# Substitutions in a minibinder against threonine synthase

The target is threonine synthase.

Target sequence: MWKGLLAEYKEFLPITEKTPSLTLHEGNTPLVLLENLSKRWGVTIYGKIEGANPTGSFKDRGMVMAVAKAKEAGSGAIICASTGNTSASAAAYAARAGLSCIVIIPNGKIAYGKLAQAVMYGAEIISIDGNFDHALQIVRKLSGSSPITLVNSVNPYRIEGQKTAAFEILEKRRIF

Starting binder sequence: MISYFDELKAGDIVVVPVETPDDDVILVIKVDKPGNAKELVEEILGDPVFQEEIDEPKELVRQ

Backbone model:
């Protein structure tokens, strides 16, 4: 049984004895030959189907690591500024980890379907007057002064988790 | 969007993350001849199948 990214790739991730066993069984996504596109461009093109992740996107790879590290650090909540896949992923992983999830958005910047998904996972949505720069300033300020972890792409654990897509591609290299 | 790049040689593999509203896919491209990786990737991403890509608004991608 696939155990999720943190368990399967622990030797390559910044996992300590205090890092919780967080998962929604993310990763292990299909690698599919794209025959029509390959013929059109005269090269062999595969698609690794990141839409098969638990919340529907590549974001789950980084979020599982970022949220696990947030819980390890003693945060009670995570926060992000996002109207898309980041907010949906953050909300789902926070819920799984037993953390509150706060999503800051500019008024009028709602990506309706993904925001609804975040709300269904239990995220608190806070709309602000201003633009994205203002939302990000609020996110940075709150995470700097409170036990709240910022999980936007600037969080370095996002990159650590995202590397697992490359690990999976390398494990399939015999196909190439 | 992947940053590029050195000269490709035959057998090289190029990994390109692509997000769209309907798909979330990473392209894995096996190169069959030497060439410029940036030019190859730019040509493929110009395919109509990727033209309706919805990025997060630019103010959000700096998150």
């Amino acid at each position: 049984m696939w155990k999720g990214l943190l368990a399967e790739y622990k030797e390559f991730l910044p996992i300590t004895e205090k890092t919780p066993s967080l998962t929604l069984h993310e990763g292990n996504t299909p690698l599919v030959l794209l025959e029509n596109l390959s013929k059109r461009w005269g090269v062999t093109i595969y698609g690794k189907i990141e839409g098969a992740n638990p919340t529907g996107s590549f974001k789950d790879r980084g979020m599982v690591m970022a949220v696990a590290k947030a819980k390890e650090a003693g945060s009670g909540a995570i926060i992000c500024a996002s109207t898309g896949n980041t907010s949906a992923s953050a909300a789902a992983y926070a819920a799984r980890a037993g953390l509150s999830c706060i999503v800051i958005i500019p008024n009028g910047k709602i990506a309706y379907g993904k925001l609804a998904q975040a709300v269904m996972y239990g995220a608190e949505i806070i709309s602000i007057d201003g633009n994205f720069d203002h939302a990000l300033q609020i996110v940075r300020k709150l995470s700097g002064s409170s036990p709240i972890t910022l999980v936007n792409s600037v969080n370095p654990y996002r990159i650590e988790g995202q590397k697992t897509a490359a690990f999976e591609i390398l494990e399939k290299r015999r196909i190439f | 969007m992947i940053s590029y790049f050195d000269e490709l040689k035959a057998g090289d593999i190029v990994v390109v993350p692509v997000e769209t509203p309907d798909d979330d896919v990473i392209l894995v491209i096996k190169v069959d001849k030497p060439g410029n990786a940036k030019e190859l990737v730019e040509e493929i991403l110009g395919d109509p199948v990727f033209q309706e890509e919805i990025d997060e608004p630019k103010e959000l991608v700096r998150q």

All structures and effects on binding described here are computed, and none has been tested by experiment.

## Trial 1: Ile29Asn and Lys30Thr

If Ile29Asn and Lys30Thr are applied to the starting binder, our first incumbent, binding is predicted to fall sharply. Both sit on the binder's second strand, where Ile29 rests against target Val43 and Ile45, while Lys30 pairs its backbone with target Thr44 and touches Phe176. The variant cannot be placed reliably. Asparagine probably suits that greasy patch poorly, but either substitution could be responsible.

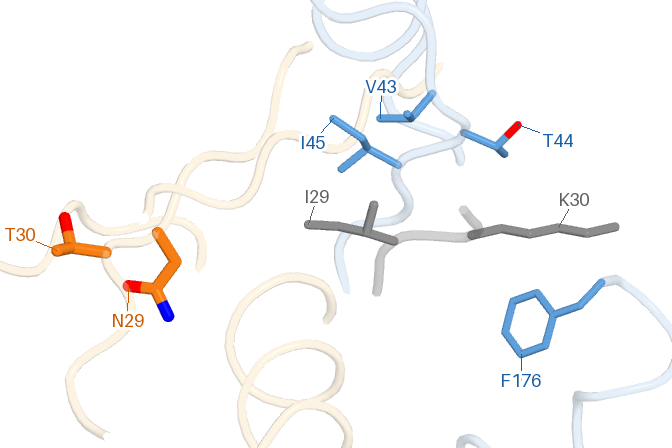
Ile29Asn and Lys30Thr laid onto the earlier pose near target Val43, Thr44, Ile45 and Phe176, with old side chains gray, new ones orange and target residues blue. Here and below, any dashes link polar atoms that lie close in one sampled model; the description keeps to bonds found in a majority of the models.

## Trial 2: Leu27Gln

With Leu27Gln, the modelled complex seems more loosely bound. Leu27, on the same strand, only grazes target Leu34, Ile45 and Tyr46. Glutamine lies against Ile45, but the binder shifts and its Asp24 loses its packing against target Glu50. I suspect this nonpolar neighborhood disfavors an amide.

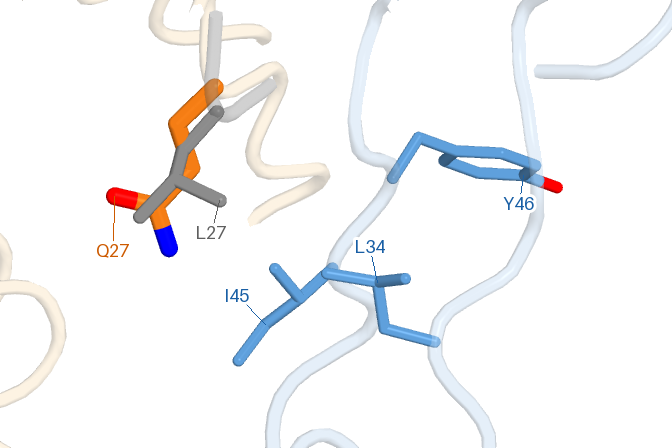
Leu27Gln beside target Leu34, Ile45 and Tyr46.

## Trial 3: Asp24Ala and Ile29Gln

When Asp24Ala and Ile29Gln are applied, predicted contact with the target weakens greatly. Binder Asp24 makes backbone hydrogen bonds with target Glu50 and Gly51, and its side chain bonds to the backbone of Phe58. Alanine lacks that carboxylate, while glutamine again brings a polar group to target Val43 and Ile45. No dependable pose emerges, and the two effects cannot be separated.

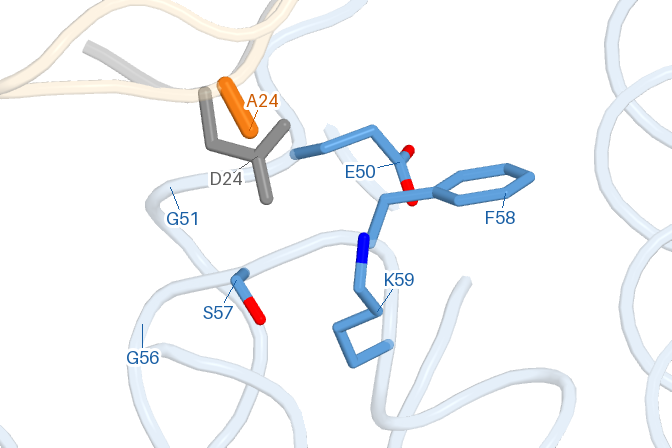
Asp24Ala near target Glu50, Gly51, Ser57 and Phe58.

## Trial 4: Lys30Arg and Ile44Tyr

With Lys30Arg and Ile44Tyr, the binder is expected to hold the target less tightly. Arginine keeps the charge next to target Phe176 but adds bulk. Tyrosine replaces a compact side chain on the binder's first helix that fits against target Trp41 and Ile45. Crowding is plausible, though the pose is too uncertain to show it.

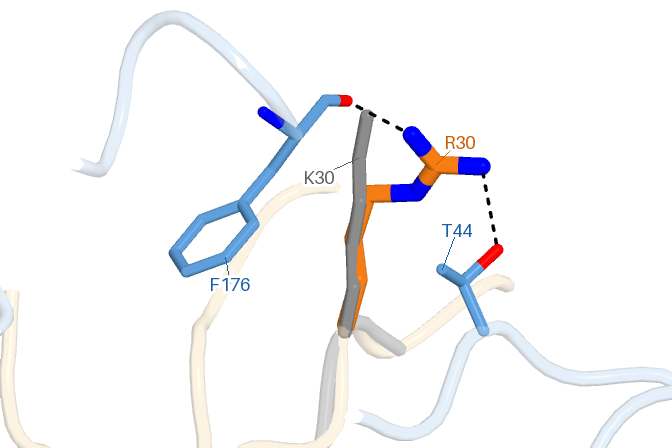
Lys30Arg beside target Thr44 and Phe176.

## Trial 5: Leu27Glu

The Leu27Glu variant, set against the incumbent, is predicted to be a far weaker binder. The light contacts with target Leu34, Ile45 and Tyr46 give way to no convincing pose at all. Glutamate fares worse than glutamine here, as one would expect if the site is sheltered from water, since a charge costs more to bury than an amide.

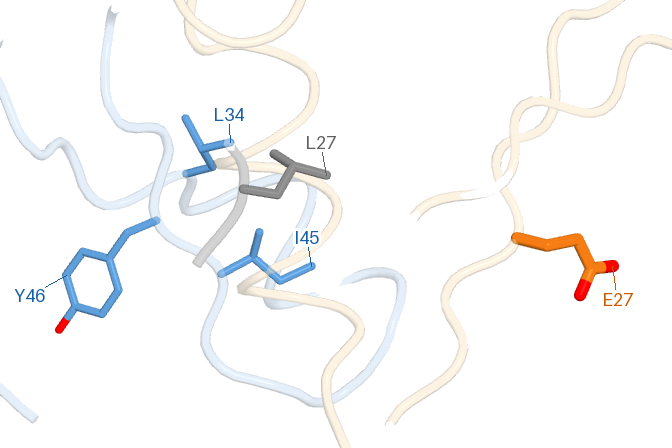
Leu27Glu laid onto the earlier pose, near target Leu34, Ile45 and Tyr46.

## Trial 6: Ile26Val and Asp47Ile

The variant with Ile26Val and Asp47Ile is computed to bind much less strongly than the incumbent, and its placement is unresolved. Binder Ile26 pairs with target Lys48 and leans on Glu50 and Phe58, where valine offers less reach. Asp47, in a binder loop, forms a salt bridge with target Arg40 and a hydrogen bond to Trp41. Isoleucine can make neither, which seems the larger loss, though it is not isolated.

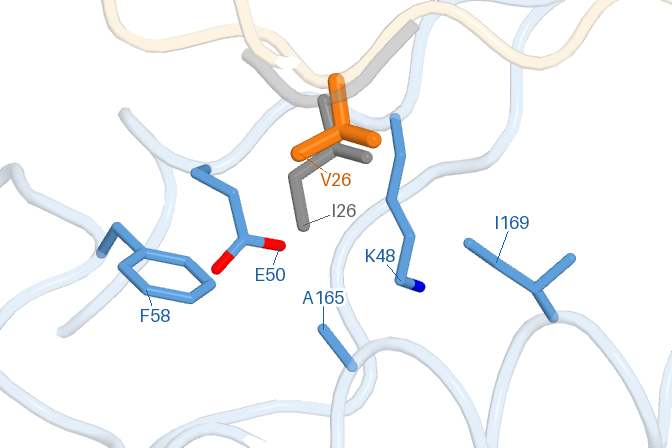
Ile26Val among target Lys48, Glu50, Phe58, Ala165 and Ile169.

## Trial 7: Ile26Tyr and Glu59Asp

If Ile26Tyr and Glu59Asp are applied, predicted binding goes down. The tyrosine keeps the backbone pairing with target Lys48 but trades Phe58 for Ala165, and the pose moves. Binder position 59 has no lasting target contact with either acid. The ring may be too large, and the starting design remains the incumbent.

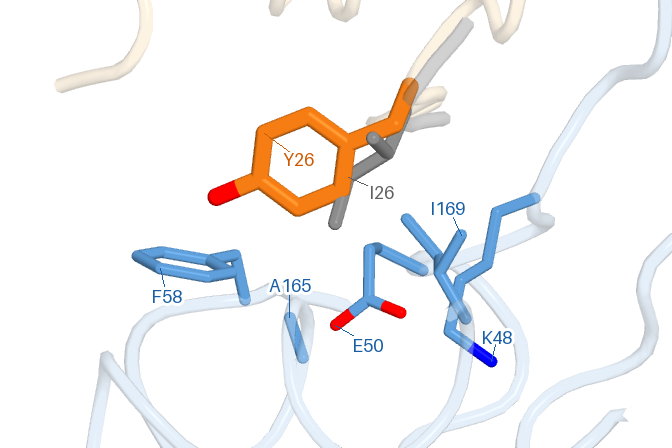
Ile26Tyr among target Lys48, Glu50, Phe58, Ala165 and Ile169.

## Trial 8: Glu56Ala

With Glu56Ala, the complex seems more tightly bound in the prediction. Glu56, on the binder's second helix, forms a hydrogen bond to target Thr86, whereas alanine makes no persistent contact. The binder resettles: its Val49 meets target Arg40 and its Glu53 engages Leu34 and the Glu35 backbone, while its Val15 eases off Ile169. Giving up the bond apparently permits a better seating, and this variant becomes the incumbent.

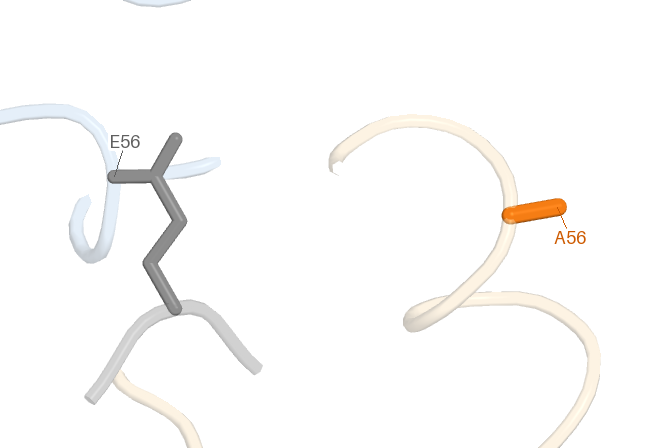
Glu56Ala, with the old binder laid onto the new pose and no target residue close enough to draw.

## Trial 9: Val49Leu

When Val49Leu is applied, modelled contact with the target should persist essentially unchanged. Valine, on the second helix, already lies against target Leu37 and Arg40, and leucine extends to Asn36 as well. That extra touch brings no evident benefit, so valine stays.

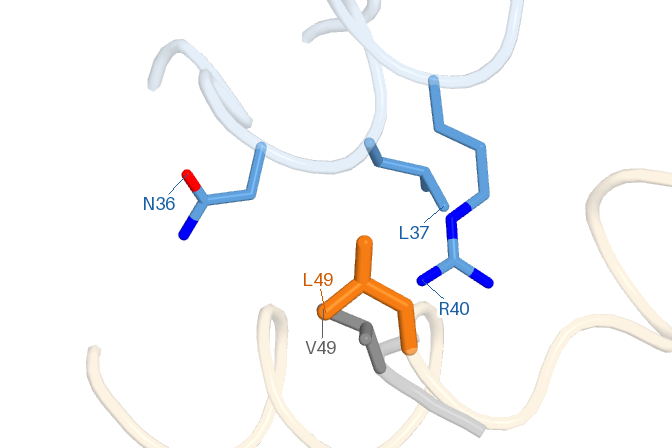
Val49Leu against target Asn36, Leu37 and Arg40.

## Trial 10: Val15His and Ile44Tyr

With Val15His and Ile44Tyr, the modelled binder appears to bind less tightly. On the first strand, histidine reaches target Ala166 and Ile169, where valine only brushes the latter. Tyr44 adds target Val43 to Trp41 and Ile45. However, binder Ile29 loses Val43, and binder Lys30 loses its hydrogen bond to the target's Phe176 backbone. The tyrosine may displace its neighbors, consistent with trial 4, but it is never tested alone.

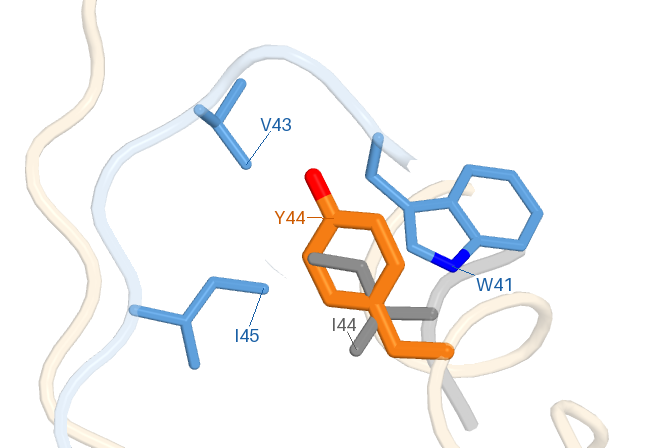
Ile44Tyr against target Trp41, Val43 and Ile45.

## Trial 11: Asp24Ala, Val28Met and Asp47Leu

The variant carrying Asp24Ala, Val28Met and Asp47Leu is predicted to be a much weaker binder than the incumbent, with no trustworthy pose. Val28 pairs with target Tyr46 and sits against Ile169 and Phe176, where methionine may be too long. The other substitutions remove the carboxylates that bond to the target's Phe58 backbone and to Arg40 and Trp41. Any of these could contribute.

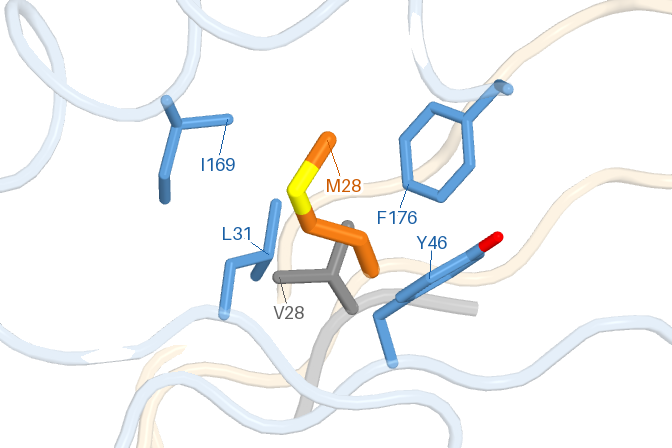
Val28Met among target Leu31, Tyr46, Ile169 and Phe176.

## Trial 12: Ile2Lys and Asp24Asn

The variant with Ile2Lys and Asp24Asn is expected to bind about as strongly as the incumbent. Binder position 2 makes no sustained contact either way. Asn24 preserves the backbone bonds to target Glu50 and Gly51 and the packing, losing only the hydrogen bond to Phe58. The charge at 24 therefore looks dispensable here. Neither substitution is kept.

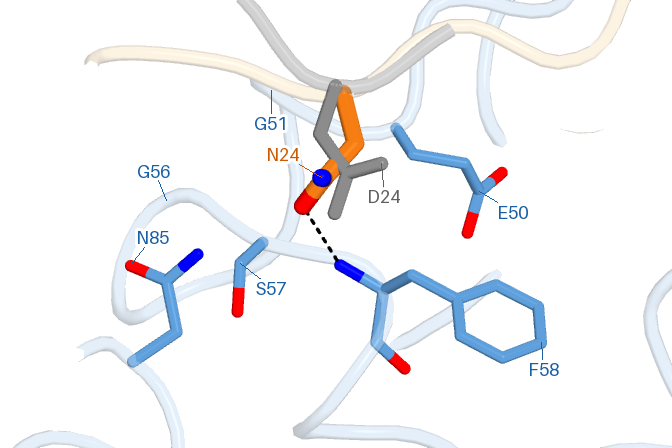
Asp24Asn near target Glu50, Gly51, Ser57 and Phe58.

## Trial 13: Pro57Ala

If Pro57Ala is applied, binding is predicted to go up. Proline touches target Val32 and Ile49, and alanine keeps only Val32. Elsewhere, binder Val15 regains target Ile169, and binder Asp22 and Asp23 make backbone bonds to target Asn85 and Phe58, although Asp24 loses some packing. Alanine restores a backbone NH to the second helix, which may let the binder settle better. This is the new incumbent.

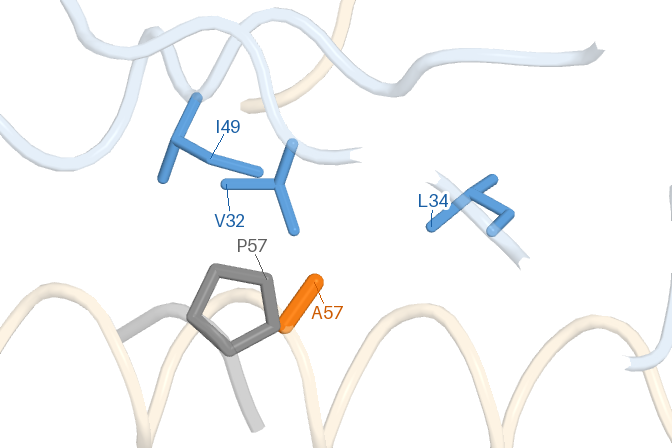
Pro57Ala near target Val32, Leu34 and Ile49.

## Trial 14: Glu53Phe and Leu60Ile

With Glu53Phe and Leu60Ile, the computed complex seems looser. Binder Glu53 forms hydrogen bonds to the backbone of target Glu35, Asn36 and Leu37, as a carboxylate can at the start of a helix. Phenylalanine touches Asn36 and Leu37 but cannot make those bonds, which is the likelier cause. Binder positions 60 and 57 also lose touch with target Val32.

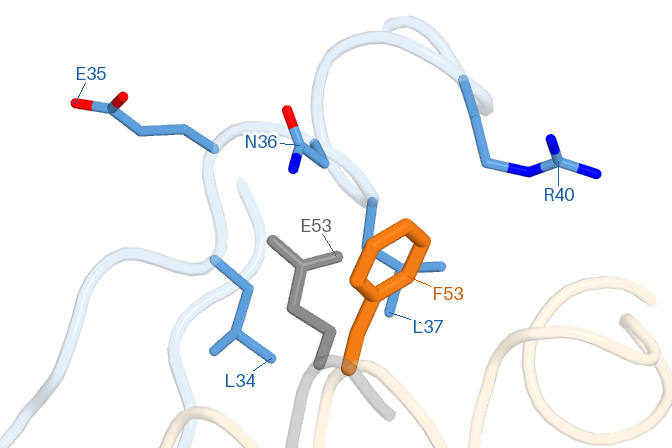
Glu53Phe beside target Leu34, Glu35, Asn36 and Leu37.

## Trial 15: Lys58Glu and Arg62Leu

When Lys58Glu and Arg62Leu are applied, predicted contact with the target strengthens. Glu58 lies against target Ile49, which lysine scarcely reaches. Leu62 covers target Gly51 and Ala52, small residues well suited to a nonpolar partner, where arginine has no stable contact. Binder Asp24 recovers its packing as Asp22 and Asp23 give up bonds. The pair shares the credit and enters the incumbent.

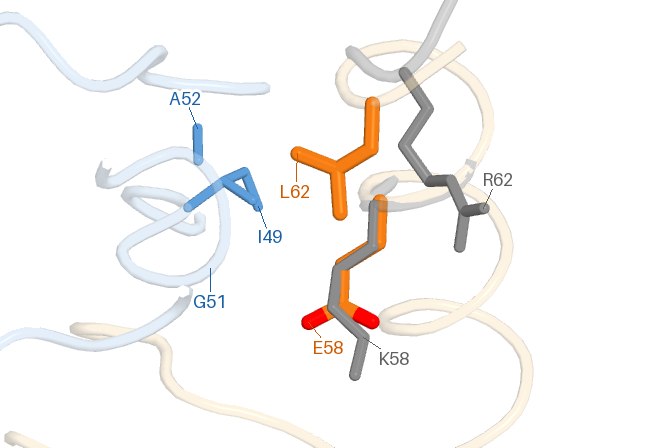
Lys58Glu and Arg62Leu beside target Ile49, Gly51 and Ala52.

## Trial 16: Asp24Met, Asp32His and Phe50Met

With Asp24Met, Asp32His and Phe50Met, the binder appears in the model to bind more tightly. Met24 retains the backbone pairing with target Glu50 and rests on Phe58, but gives up the bonds to Gly51 and Phe58. Loop residue Asp32 hardly reaches target Gly42, whereas histidine contacts Val43 and forms hydrogen bonds to Thr44. Met50 meets target Leu37 as phenylalanine does. His32 shows the clearest new contacts, but its share is unknown. All three are carried forward.

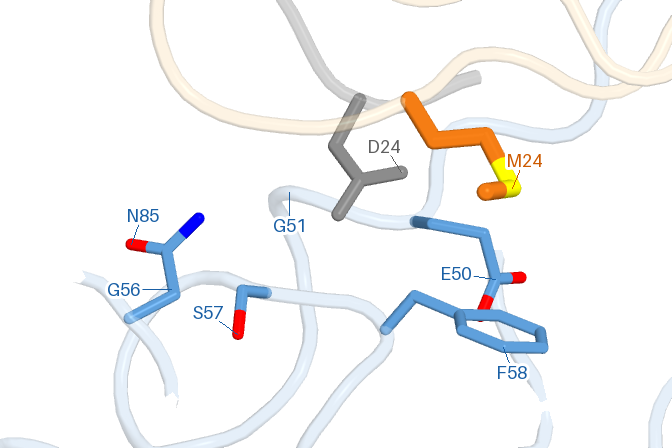
Asp24Met near target Glu50, Gly51, Ser57 and Phe58.

## Trial 17: Ala10Ile, Met24Asn and Ile44Leu

Set against the incumbent, the variant with Ala10Ile, Met24Asn and Ile44Leu is a far weaker predicted binder. Ile10 newly reaches target Arg173 and Phe176, while binder Ile13 loses Arg173. Asn24 exchanges packing on target Phe58 for a backbone bond to Gly51, binder Asp23 changes partners, and Leu44 adds target Leu37. These contacts do not explain so large a drop, particularly as Asn24 is tolerated in trial 12.

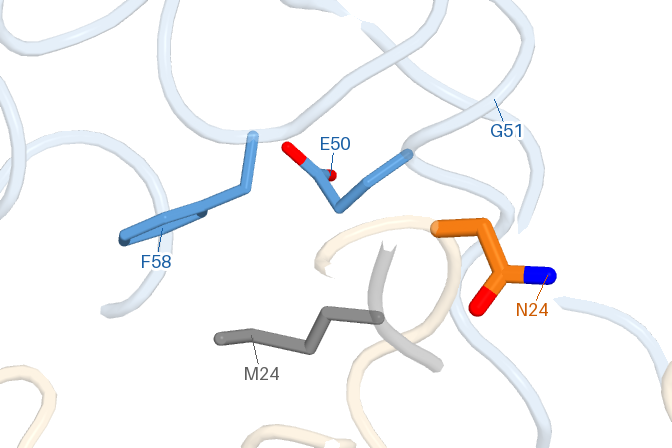
Met24Asn beside target Glu50, Gly51 and Phe58.

## Trial 18: Val49Leu

On this background, the Val49Leu variant is predicted to bind about as strongly as the incumbent. Leucine again adds target Asn36 to Leu37 and Arg40, while binder Glu53 trades its bond to the target's Glu35 backbone for one to Asn36. Valine is retained.

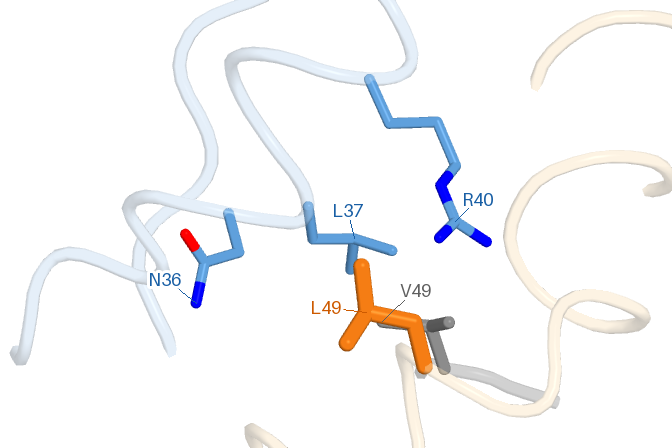
Val49Leu beside target Asn36, Leu37 and Arg40.

## The best design

The best design comes from trial 16 and carries Asp24Met, Asp32His, Phe50Met, Glu56Ala, Pro57Ala, Lys58Glu and Arg62Leu. It is predicted to bind far better than the starting design, with a confidently modelled interface.

Final binder sequence: MISYFDELKAGDIVVVPVETPDDMVILVIKVHKPGNAKELVEEILGDPVMQEEIDAAEELVLQ

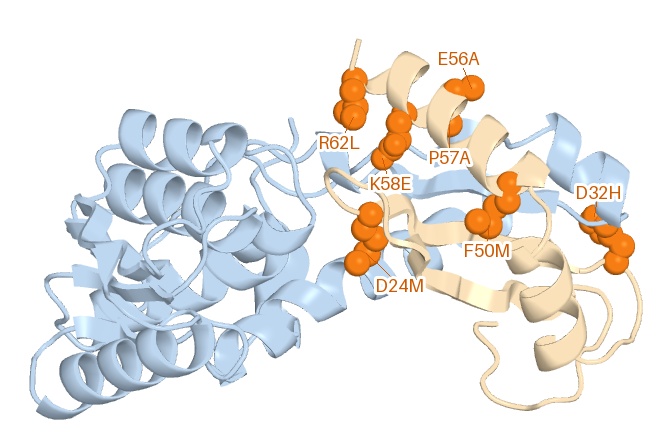
The whole final complex, with the target pale blue, the binder pale orange and side chains that differ from the start as orange spheres.

## What the target wants

The predictions favor a binder strand whose positions 24, 26, 28 and 30 pair through the backbone with target Glu50, Lys48, Tyr46 and Thr44. Along it they favor aliphatic Ile26, Leu27, Val28 and Ile29, with Lys30 against target Phe176. Position 24 accommodates aspartate or methionine, and asparagine in one setting. Binder Ile13 and Val15 cover target Arg173, Phe176 and Ile169, and Ile44 meets Trp41 and Ile45.

The favored polar groups have specific partners: binder Asp47 with target Arg40 and Trp41, Glu53 with the backbone of target residues 35 to 37, and His32 with target Thr44. On the second helix, the models prefer alanine at 56 and 57, accept valine or leucine at 49, and favor Glu58 with Leu62 over target Ile49, Gly51 and Ala52.

The clearest thing to avoid is a polar or acidic residue at binder position 27. Combined substitutions also argue, less firmly, against polar residues at 29, alanine at 24, tyrosine at 26 or 44, and nonpolar replacements at 47 or 53. Added contact alone does not reliably improve predicted binding, especially when neighboring residues lose theirs.